# Nanobody substitutions against a bacterial polymerase nucleotidyl transferase domain-containing protein

Target sequence: MSAVPTLESEAIAKLCRAHGVSRLVIFGSAVRGDWDPATSDLDFLVEFHPSTPSLFGAYFNLKDGLEQLLGSPVDLVMARAMENPYFADSVAENSRVMYAA

Starting nanobody, numbered sequentially rather than by an antibody scheme: EVQLVESGGGLVQPGGSLTLSCAASGFIFSKYTMAWYRQAPGKKRELVAGIFRFGGADYMDSVKGRFTISRDNAKNSVYLQMNSLRAEDTAVYYCARENPRSRGDDERWFSWGQGTLVTVSS

A model of the two together, with the target as the first chain:
Amino acid sequence: MSAVPTLESEAIAKLCRAHGVSRLVIFGSAVRGDWDPATSDLDFLVEFHPSTPSLFGAYFNLKDGLEQLLGSPVDLVMARAMENPYFADSVAENSRVMYAA
Amino acid sequence: EVQLVESGGGLVQPGGSLTLSCAASGFIFSKYTMAWYRQAPGKKRELVAGIFRFGGADYMDSVKGRFTISRDNAKNSVYLQMNSLRAEDTAVYYCARENPRSRGDDERWFSWGQGTLVTVSS
């Protein structure tokens, strides 16, 4: 059984709206059930709206917000990473949509 | 023992070009977002360009179309091609690596090297 932090859907949605997120997906160990709070990051895949004016600002502010909300380190990955077929396969095996605009 | 060593700075005329290089060591380079910052005398250090670990780049508005950031994961290097240089581009340029943990502000999102001076002067 995974020991992941409580994932409050309304609080996550609020962060996503604040930072121009169109889609946020949790993947990896948190979905597989082998997440370890002592050693694991929470892995997220993010898509931002095309109109997002400062991609680095949105990215890092969202990462900071998720880490504060969840109390755990976050590995935030841009959806462009799915262009790598090895990475795309690993995400496809163990993922769950957390937010979609 | 993270090391970021910038090179390629120098004196150049307006309209000229320079390529900055950053050699990285002491970490798994391909796992990190990399960036270039710059600081002119008496000014705040500012993000110039950044490149995510799977590609994709972001630029400050004043350099879009003139500067190109790139990375070579095989050489543990990040580059900044600077074209159409202007006097306001005069600054010390710093190679920067994403911090592994959030620090709560953009000054703490990255750690950076010693810098390389670029002077654009007619």
């Amino acid at each position: 059984m995974s020991a992941v932090p409580t994932l409050e859907s309304e609080a996550i949605a609020k962060l996503c709206r604040a930072h121009g997120v169109s889609r946020l997906v949790i993947f990896g160990s948190a979905v597989r059930g082998d997440w370890d709070p002592a050693t694991s990051d929470l892995d997220f895949l993010v898509e931002f709206h095309p109109s997002t004016p400062s991609l680095f600002g949105a990215y890092f502010n969202l990462k900071d917000g998720l880490e504060q909300l969840l109390g755990s380190p976050v590995d935030l990955v841009m959806a462009r990473a799915m262009e790598n077929p090895y990475f795309a396969d690993s995400v496809a095996e163990n993922s769950r949509v957390m937010y979609a605009a | 023992e993270v090391q970021l060593v910038e090179s390629g700075g120098g004196l150049v005329q307006p309209g000229g070009s320079l390529t900055l290089s950053c050699a990285a060591s002491g970490f798994i380079f391909s796992k990190y977002t990399m960036a270039w910052y710059r600081q002119a005398p008496g000014k705040k250090r500012e993000l110039v360009a950044g490149i995510f670990r799977f590609g994709g780049a972001d630029y400050m508005d004043s350099v879009k179309g003139r500067f190109t950031i790139s990375r070579d994961n095989a050489k543990n290097s990040v580059y900044l091609q600077m074209n159409s240089l202007r006097a306001e581009d005069t600054a010390v340029y710093y190679c920067a690596r994403e911090n592994p943990r959030s620090r709560g502000d953009d000054e703490r999102w990255f750690s950076w090297g010693q810098g390389t001076l670029v002077t654009v002067s007619s």

All structures and binding changes here are computed predictions, not lab measurements.

## F54->M + G56->R

In the binder's CDR2, F54 rests against target V77 and A81, while G56 only grazes target R80. Should the binder carry F54->M + G56->R, its predicted affinity falls.

M54 keeps target A81 but loses V77, and R56 leans on target L55. Methionine may cover this nonpolar patch less well than a ring, though either substitution could be responsible. The starting design remains the running best.

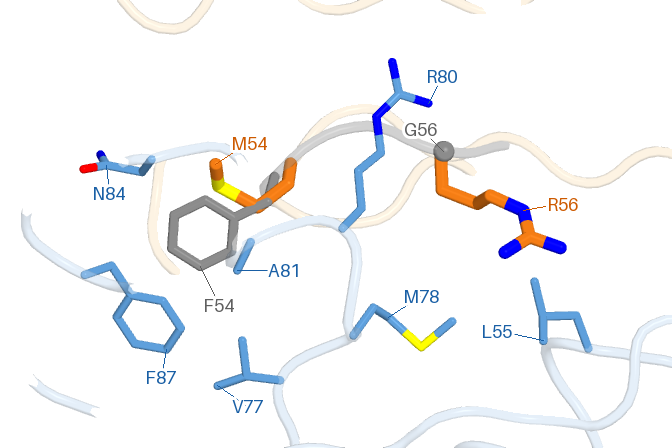
F54->M + G56->R near target L55, V77, R80 and A81, with old side chains gray, new ones orange and target residues blue. Only one of the repeated predictions is pictured each time, with dashes for its possible hydrogen bonds; the text goes by what most predictions agree on, which may be fewer bonds.

## T33->F

Binder T33, in CDR1, sits against F56 on a target helix. Binding after T33->F is predicted to be much weaker, and the substitution is dropped.

No reliable pose emerges, so the new contacts are unknown. Target F56 is already surrounded by binder L47, F52, D58 and F110, and there may be no room for another ring.

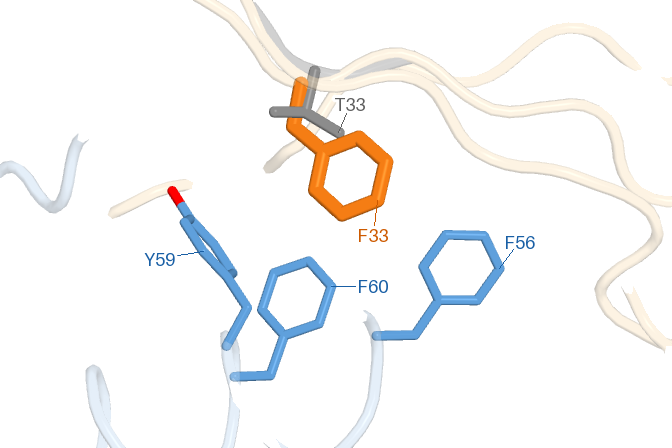
T33->F beside target F56, Y59 and F60.

## S102->P + W109->Y

In CDR3, binder S102 hydrogen-bonds to target D64 and E67, while W109 covers target G57, F60 and N61 and also hydrogen-bonds to D64. The modelled grip of the S102->P + W109->Y variant loosens, so neither change is kept.

The variant cannot be placed with confidence. Proline removes a hydroxyl and constrains the backbone, and tyrosine offers less surface than tryptophan; either could weaken the hold on this helix.

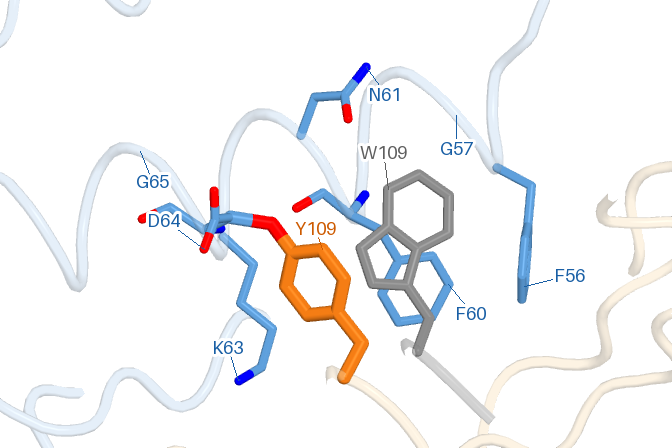
W109->Y, one of the pair, near target G57, F60, N61 and D64.

## G55->R

Binder G55, in CDR2, makes only glancing contact with target R80. Applied to the running best, G55->R is predicted to disfavor binding, so glycine stays.

R55 forms a salt bridge with target E83, but binder D58 loses its hydrogen bond to the backbone of target L55. Replacing a flexible glycine may shift the loop, so that the new charge pair costs more than it returns.

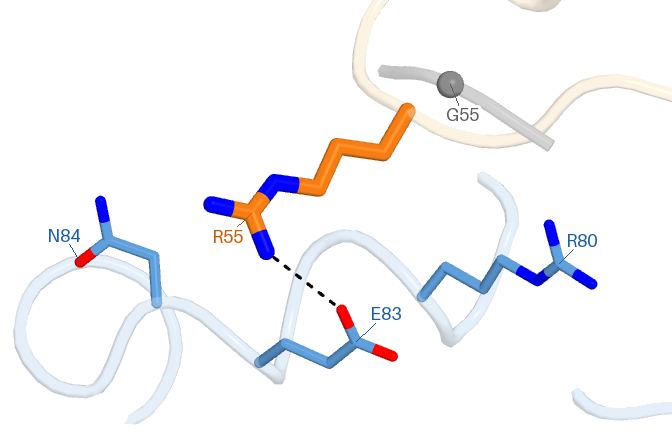
G55->R with target R80, E83 and N84.

## F52->W + G55->N

Binder F52 nestles among target L55, F56, Y59 and M78, while G55, also in CDR2, skims target R80. With F52->W + G55->N, binding is expected to decrease relative to the running best, and the pair is discarded.

There is no dependable pose to inspect. Tryptophan might overfill a hydrophobic site that suits phenylalanine, or losing the glycine might again disturb the loop.

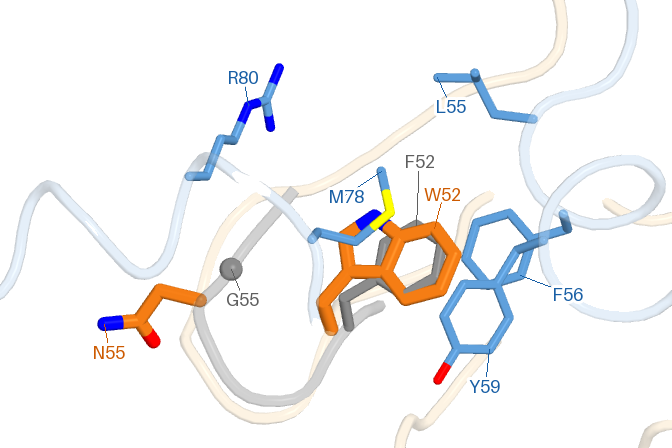
F52->W + G55->N among target L55, F56, Y59, M78 and R80.

## R53->M + R103->N

Binder R53 in CDR2 forms a salt bridge with target D75, and R103 in CDR3 brushes target D64. For R53->M + R103->N, the prediction is that binding worsens, so both arginines stay.

The pose is uncertain. Methionine cannot replace the charge facing target D75, which makes position 53 the likelier cause, although this variant does not separate the two.

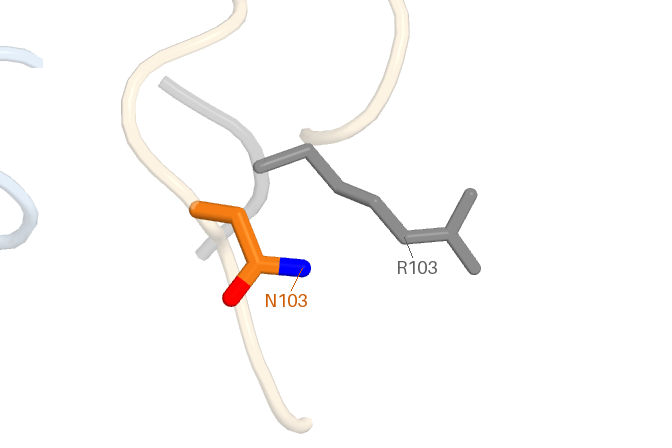
R103->N, with no target residue close enough to be drawn.

## D58->F + W109->M

Binder D58, in CDR2, lies against target L55 and F56 and hydrogen-bonds to their backbone. Binder W109 contacts target G57, F60, N61 and D64. Should the binder carry D58->F + W109->M, its computed affinity falls sharply, and the running best stands.

No trustworthy pose results. A carboxylate suits exposed backbone NH groups at the start of a helix, and phenylalanine cannot take over those bonds. Losing the broad tryptophan ring may add to the damage.

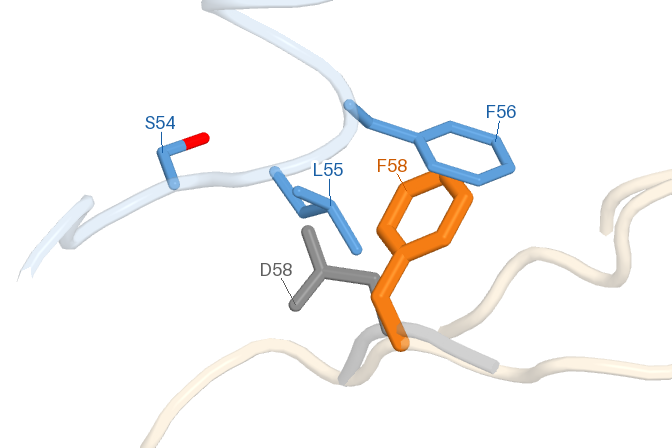
D58->F near target S54, L55 and F56, with the variant laid onto the earlier design's pose.

## F54->W + S102->T

Binder F54 touches target V77 and A81, and binder S102 hydrogen-bonds to target D64 and E67. Binding after F54->W + S102->T is modelled as weaker, so neither is adopted.

W54 now meets target Y59, V77 and M78. T102 keeps a hydroxyl yet makes no lasting contact, and binder W109 loses target G57. The looser CDR3 contacts may outweigh anything the larger ring adds.

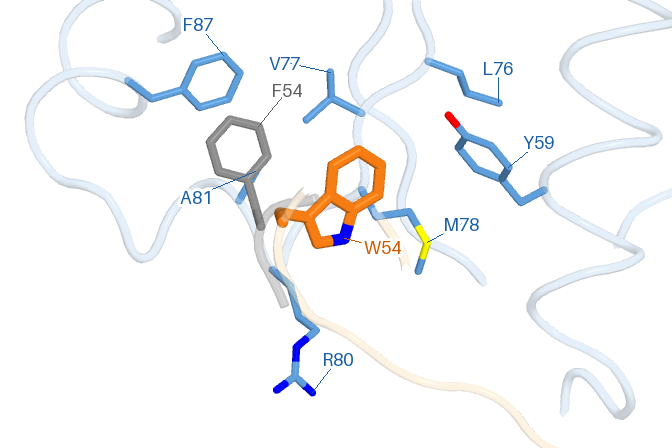
F54->W with target Y59, V77, M78 and A81.

## R53->I

This variant changes only binder R53, the salt-bridge partner of D75 on a target strand. The predicted grip of the R53->I variant loosens greatly, and arginine is retained.

The complex has no well-defined pose. Isoleucine has neither the charge nor the reach of arginine. Together with the earlier methionine variant, this suggests that target D75 needs a positive partner.

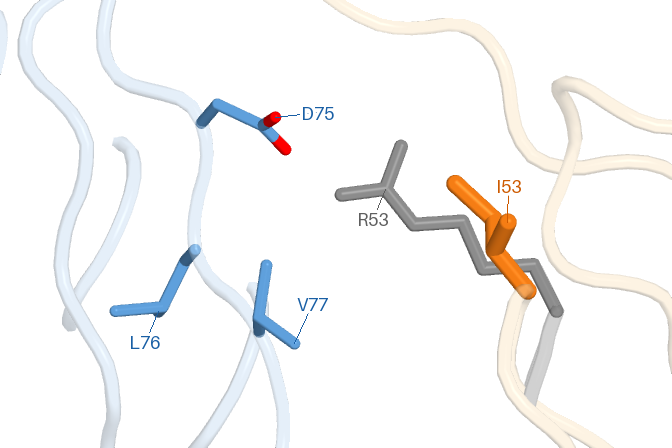
R53->I beside target D75, L76 and V77.

## P100->K

Binder P100, in CDR3, hardly reaches target K63. Applied to the running best, P100->K is predicted to favor binding, and it is carried forward.

K100 makes a backbone hydrogen bond to target K63. Two lysines offer no charge attraction, so the benefit probably comes from removing proline and letting the backbone adjust. Whether lysine itself matters is untested.

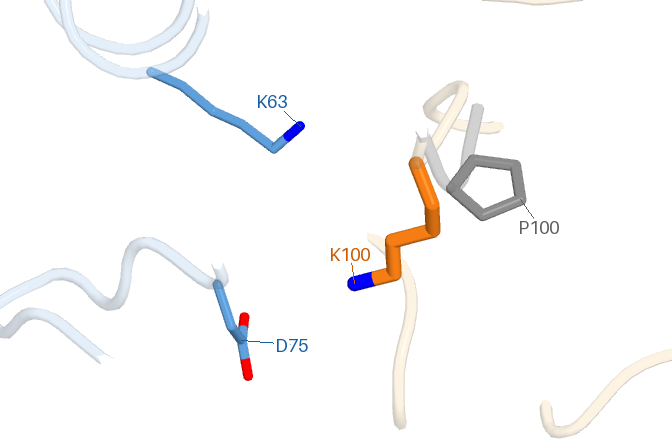
P100->K with target K63 and D75.

## G56->D

Binder G56, in CDR2, is only just in contact with target R80. Once G56->D is added, binding is expected to increase relative to the running best, which now becomes P100->K + G56->D.

D56 settles against target M78 and R80, while binder F54 gives up a contact with target F87. The added surface and a negative charge near the target arginine plausibly both help, though no salt bridge is seen.

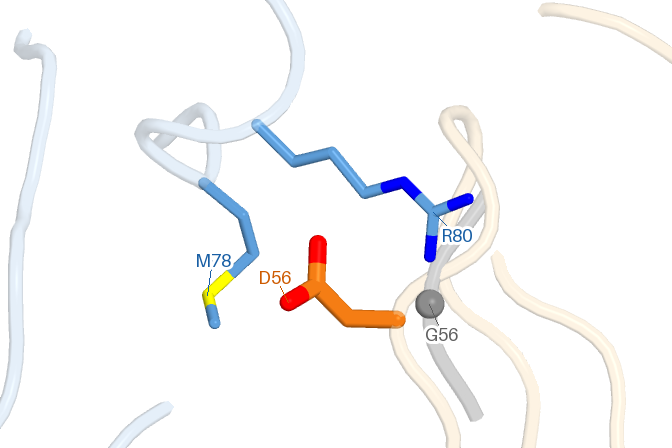
G56->D next to target M78 and R80.

## F52->R + G55->Y

Binder F52 sits among target L55, F56, Y59 and M78, and binder G55 now makes a backbone hydrogen bond to target R80. The computed consequence of F52->R + G55->Y is that binding worsens severely, so the pair is left behind.

With no convincing pose, the cause is conjecture. Burying a charge in a hydrophobic site is usually costly, and tyrosine may strain a turn that glycine accommodates easily.

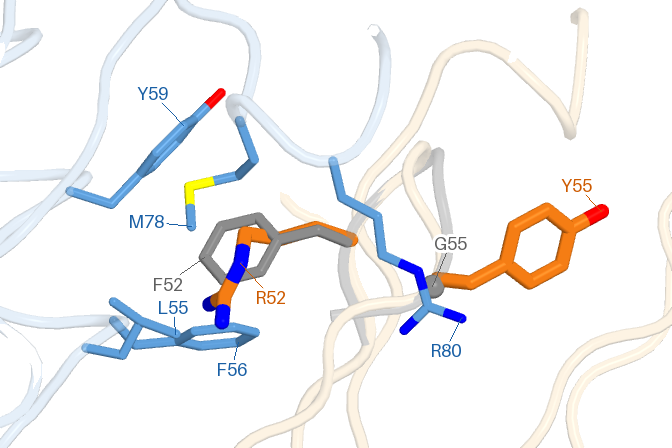
F52->R + G55->Y laid onto the earlier design's pose, near target L55, F56, Y59, M78 and R80.

## I51->L

Binder I51, in CDR2, has only marginal contact with target F56. Should the binder carry I51->L, its predicted affinity holds about steady, and the running best is unchanged.

L51 is just as peripheral. Binder W109 regains a hydrogen bond to target D64 that the running best lacks, without evident benefit. A swap between similar side chains that scarcely meet the target probably changes little.

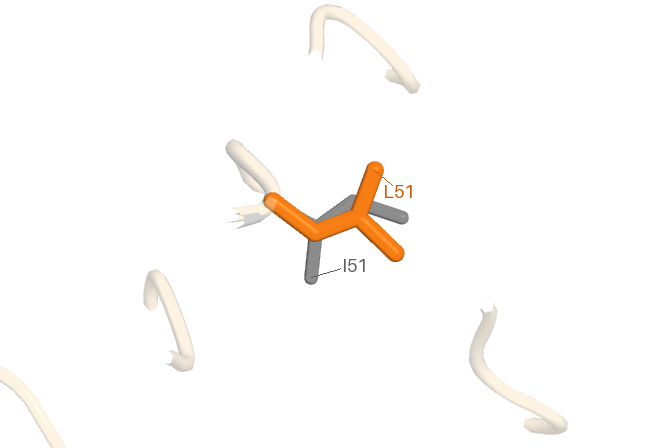
I51->L, with no target residue near enough to show.

## E98->D

Binder E98, in CDR3, lies against target F60. Binding after E98->D is predicted to be far weaker, so glutamate stays.

D98 still touches target F60. Binder A35 gains contact with target F56, and binder W109 loses target G57. These small shifts do not explain so large a drop. Since the charge is preserved, side-chain length may be what matters.

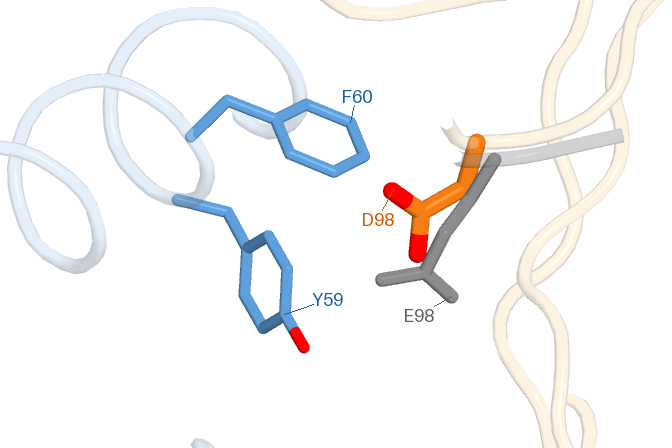
E98->D with target Y59 and F60.

## E98->L

Here binder E98, the neighbor of target F60, becomes nonpolar. The modelled grip of the E98->L variant loosens markedly, and it is not kept.

L98 retains the F60 contact, but other binder residues let go: R53 of target D75, F54 of target V77, and K100 of target K63. Leucine looks a natural partner for a ring, yet these scattered losses suggest that glutamate helps position the binding loops.

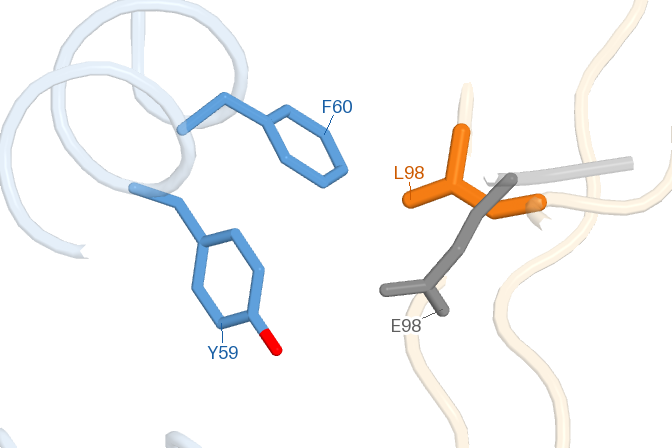
E98->L with target Y59 and F60.

## E98->Y + W109->L

Binder E98 and W109 both touch target F60, and W109 also reaches target G57. Applied to the running best, E98->Y + W109->L strongly disfavors predicted binding and is set aside.

Y98 contacts target F60 and K63 and hydrogen-bonds to the latter, and binder A35 meets target F56. However, L109 has no stable contact, and binder K100 loses its backbone bond to target K63. The loss fits the other replacements of E98, though leucine at 109 may share the blame.

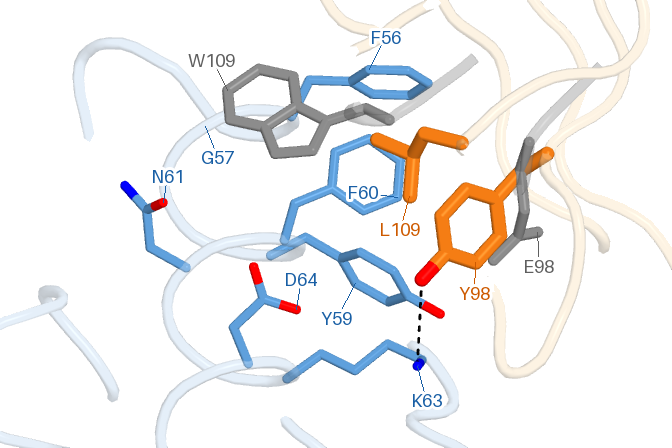
E98->Y + W109->L near target F56, G57, F60 and K63.

## T33->I + W109->R

Binder T33 rests on target F56, and binder W109 on target G57 and F60. With T33->I + W109->R, binding is expected to increase relative to the running best, and both substitutions are carried forward.

I33 spans target F56, Y59 and F60, and binder A35 joins in on F56. R109 lies against target F60 and forms a salt bridge with D64. Isoleucine is branched like threonine and may add nonpolar surface without the bulk of phenylalanine. Arginine plausibly serves both the ring and the nearby acid. Neither is tested alone, so the credit belongs to the pair.

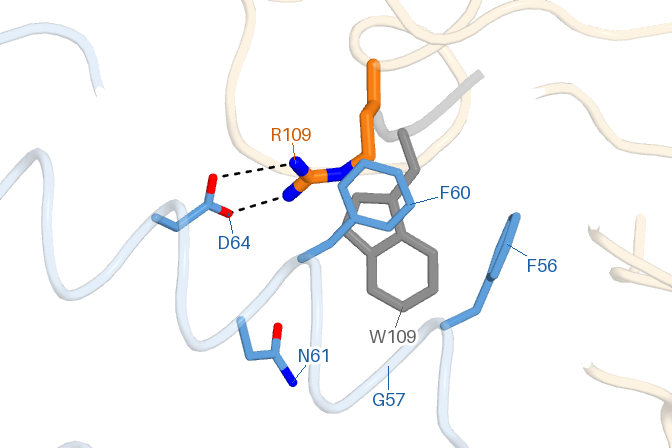
W109->R, one of the pair, with target G57, F60 and D64.

## R101->Y

Binder R101, in CDR3, forms a salt bridge with target D41 and leans on target P73. For R101->Y, the prediction is that binding roughly holds, and the running best keeps arginine.

Y101 hydrogen-bonds to target D41 and still covers P73, while binder R53 gains a hydrogen bond to the backbone of target L76. A long hydrogen-bond donor seems sufficient here, even without a charge.

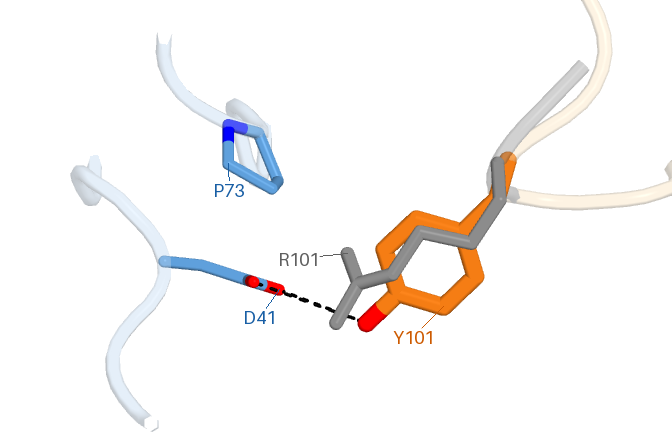
R101->Y with target D41 and P73.

## T33->I + G56->D + P100->K + W109->R

The overall best design carries these four substitutions. It is predicted to bind far better than the starting nanobody, and its interface is modelled with confidence.

Final sequence: EVQLVESGGGLVQPGGSLTLSCAASGFIFSKYIMAWYRQAPGKKRELVAGIFRFGDADYMDSVKGRFTISRDNAKNSVYLQMNSLRAEDTAVYYCARENKRSRGDDERRFSWGQGTLVTVSS

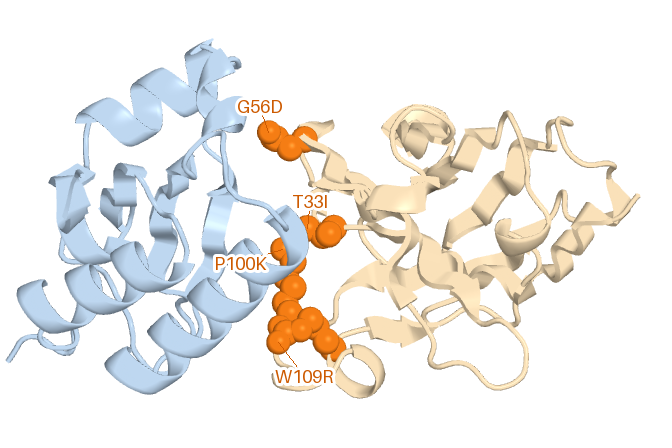
The whole final complex, with the target pale blue, the binder pale orange and side chains that differ from the start as orange spheres.

## What this target wants from a binder

The predictions favor close, well-sized packing around the target's helical patch of L55, F56, Y59 and F60. Binder I33, A35, L47, F52 and F110 supply the nonpolar surface, D58 hydrogen-bonds to the backbone of target L55 and F56, and binder F54 covers target V77 and A81. Binder position 98, against target F60, favors glutamate over every alternative tried.

Around that patch, the predictions favor complementary charges: binder R53 with target D75, binder R109 with target D64, and binder D56 near target R80. In the final model, binder R103 also pairs with target E67. Binder position 101 accepts arginine or tyrosine opposite target D41, and position 100 does better with lysine than proline, probably through its backbone.

The predictions argue against an aromatic ring at binder position 33, a nonpolar residue at 53, and shortening or neutralizing E98. Every variant replacing binder G55 also fares worse, as do those replacing F52, F54 or D58, although those three are only changed alongside another residue. A new contact is most likely to improve predicted binding when the existing hydrogen bonds and salt bridges survive it.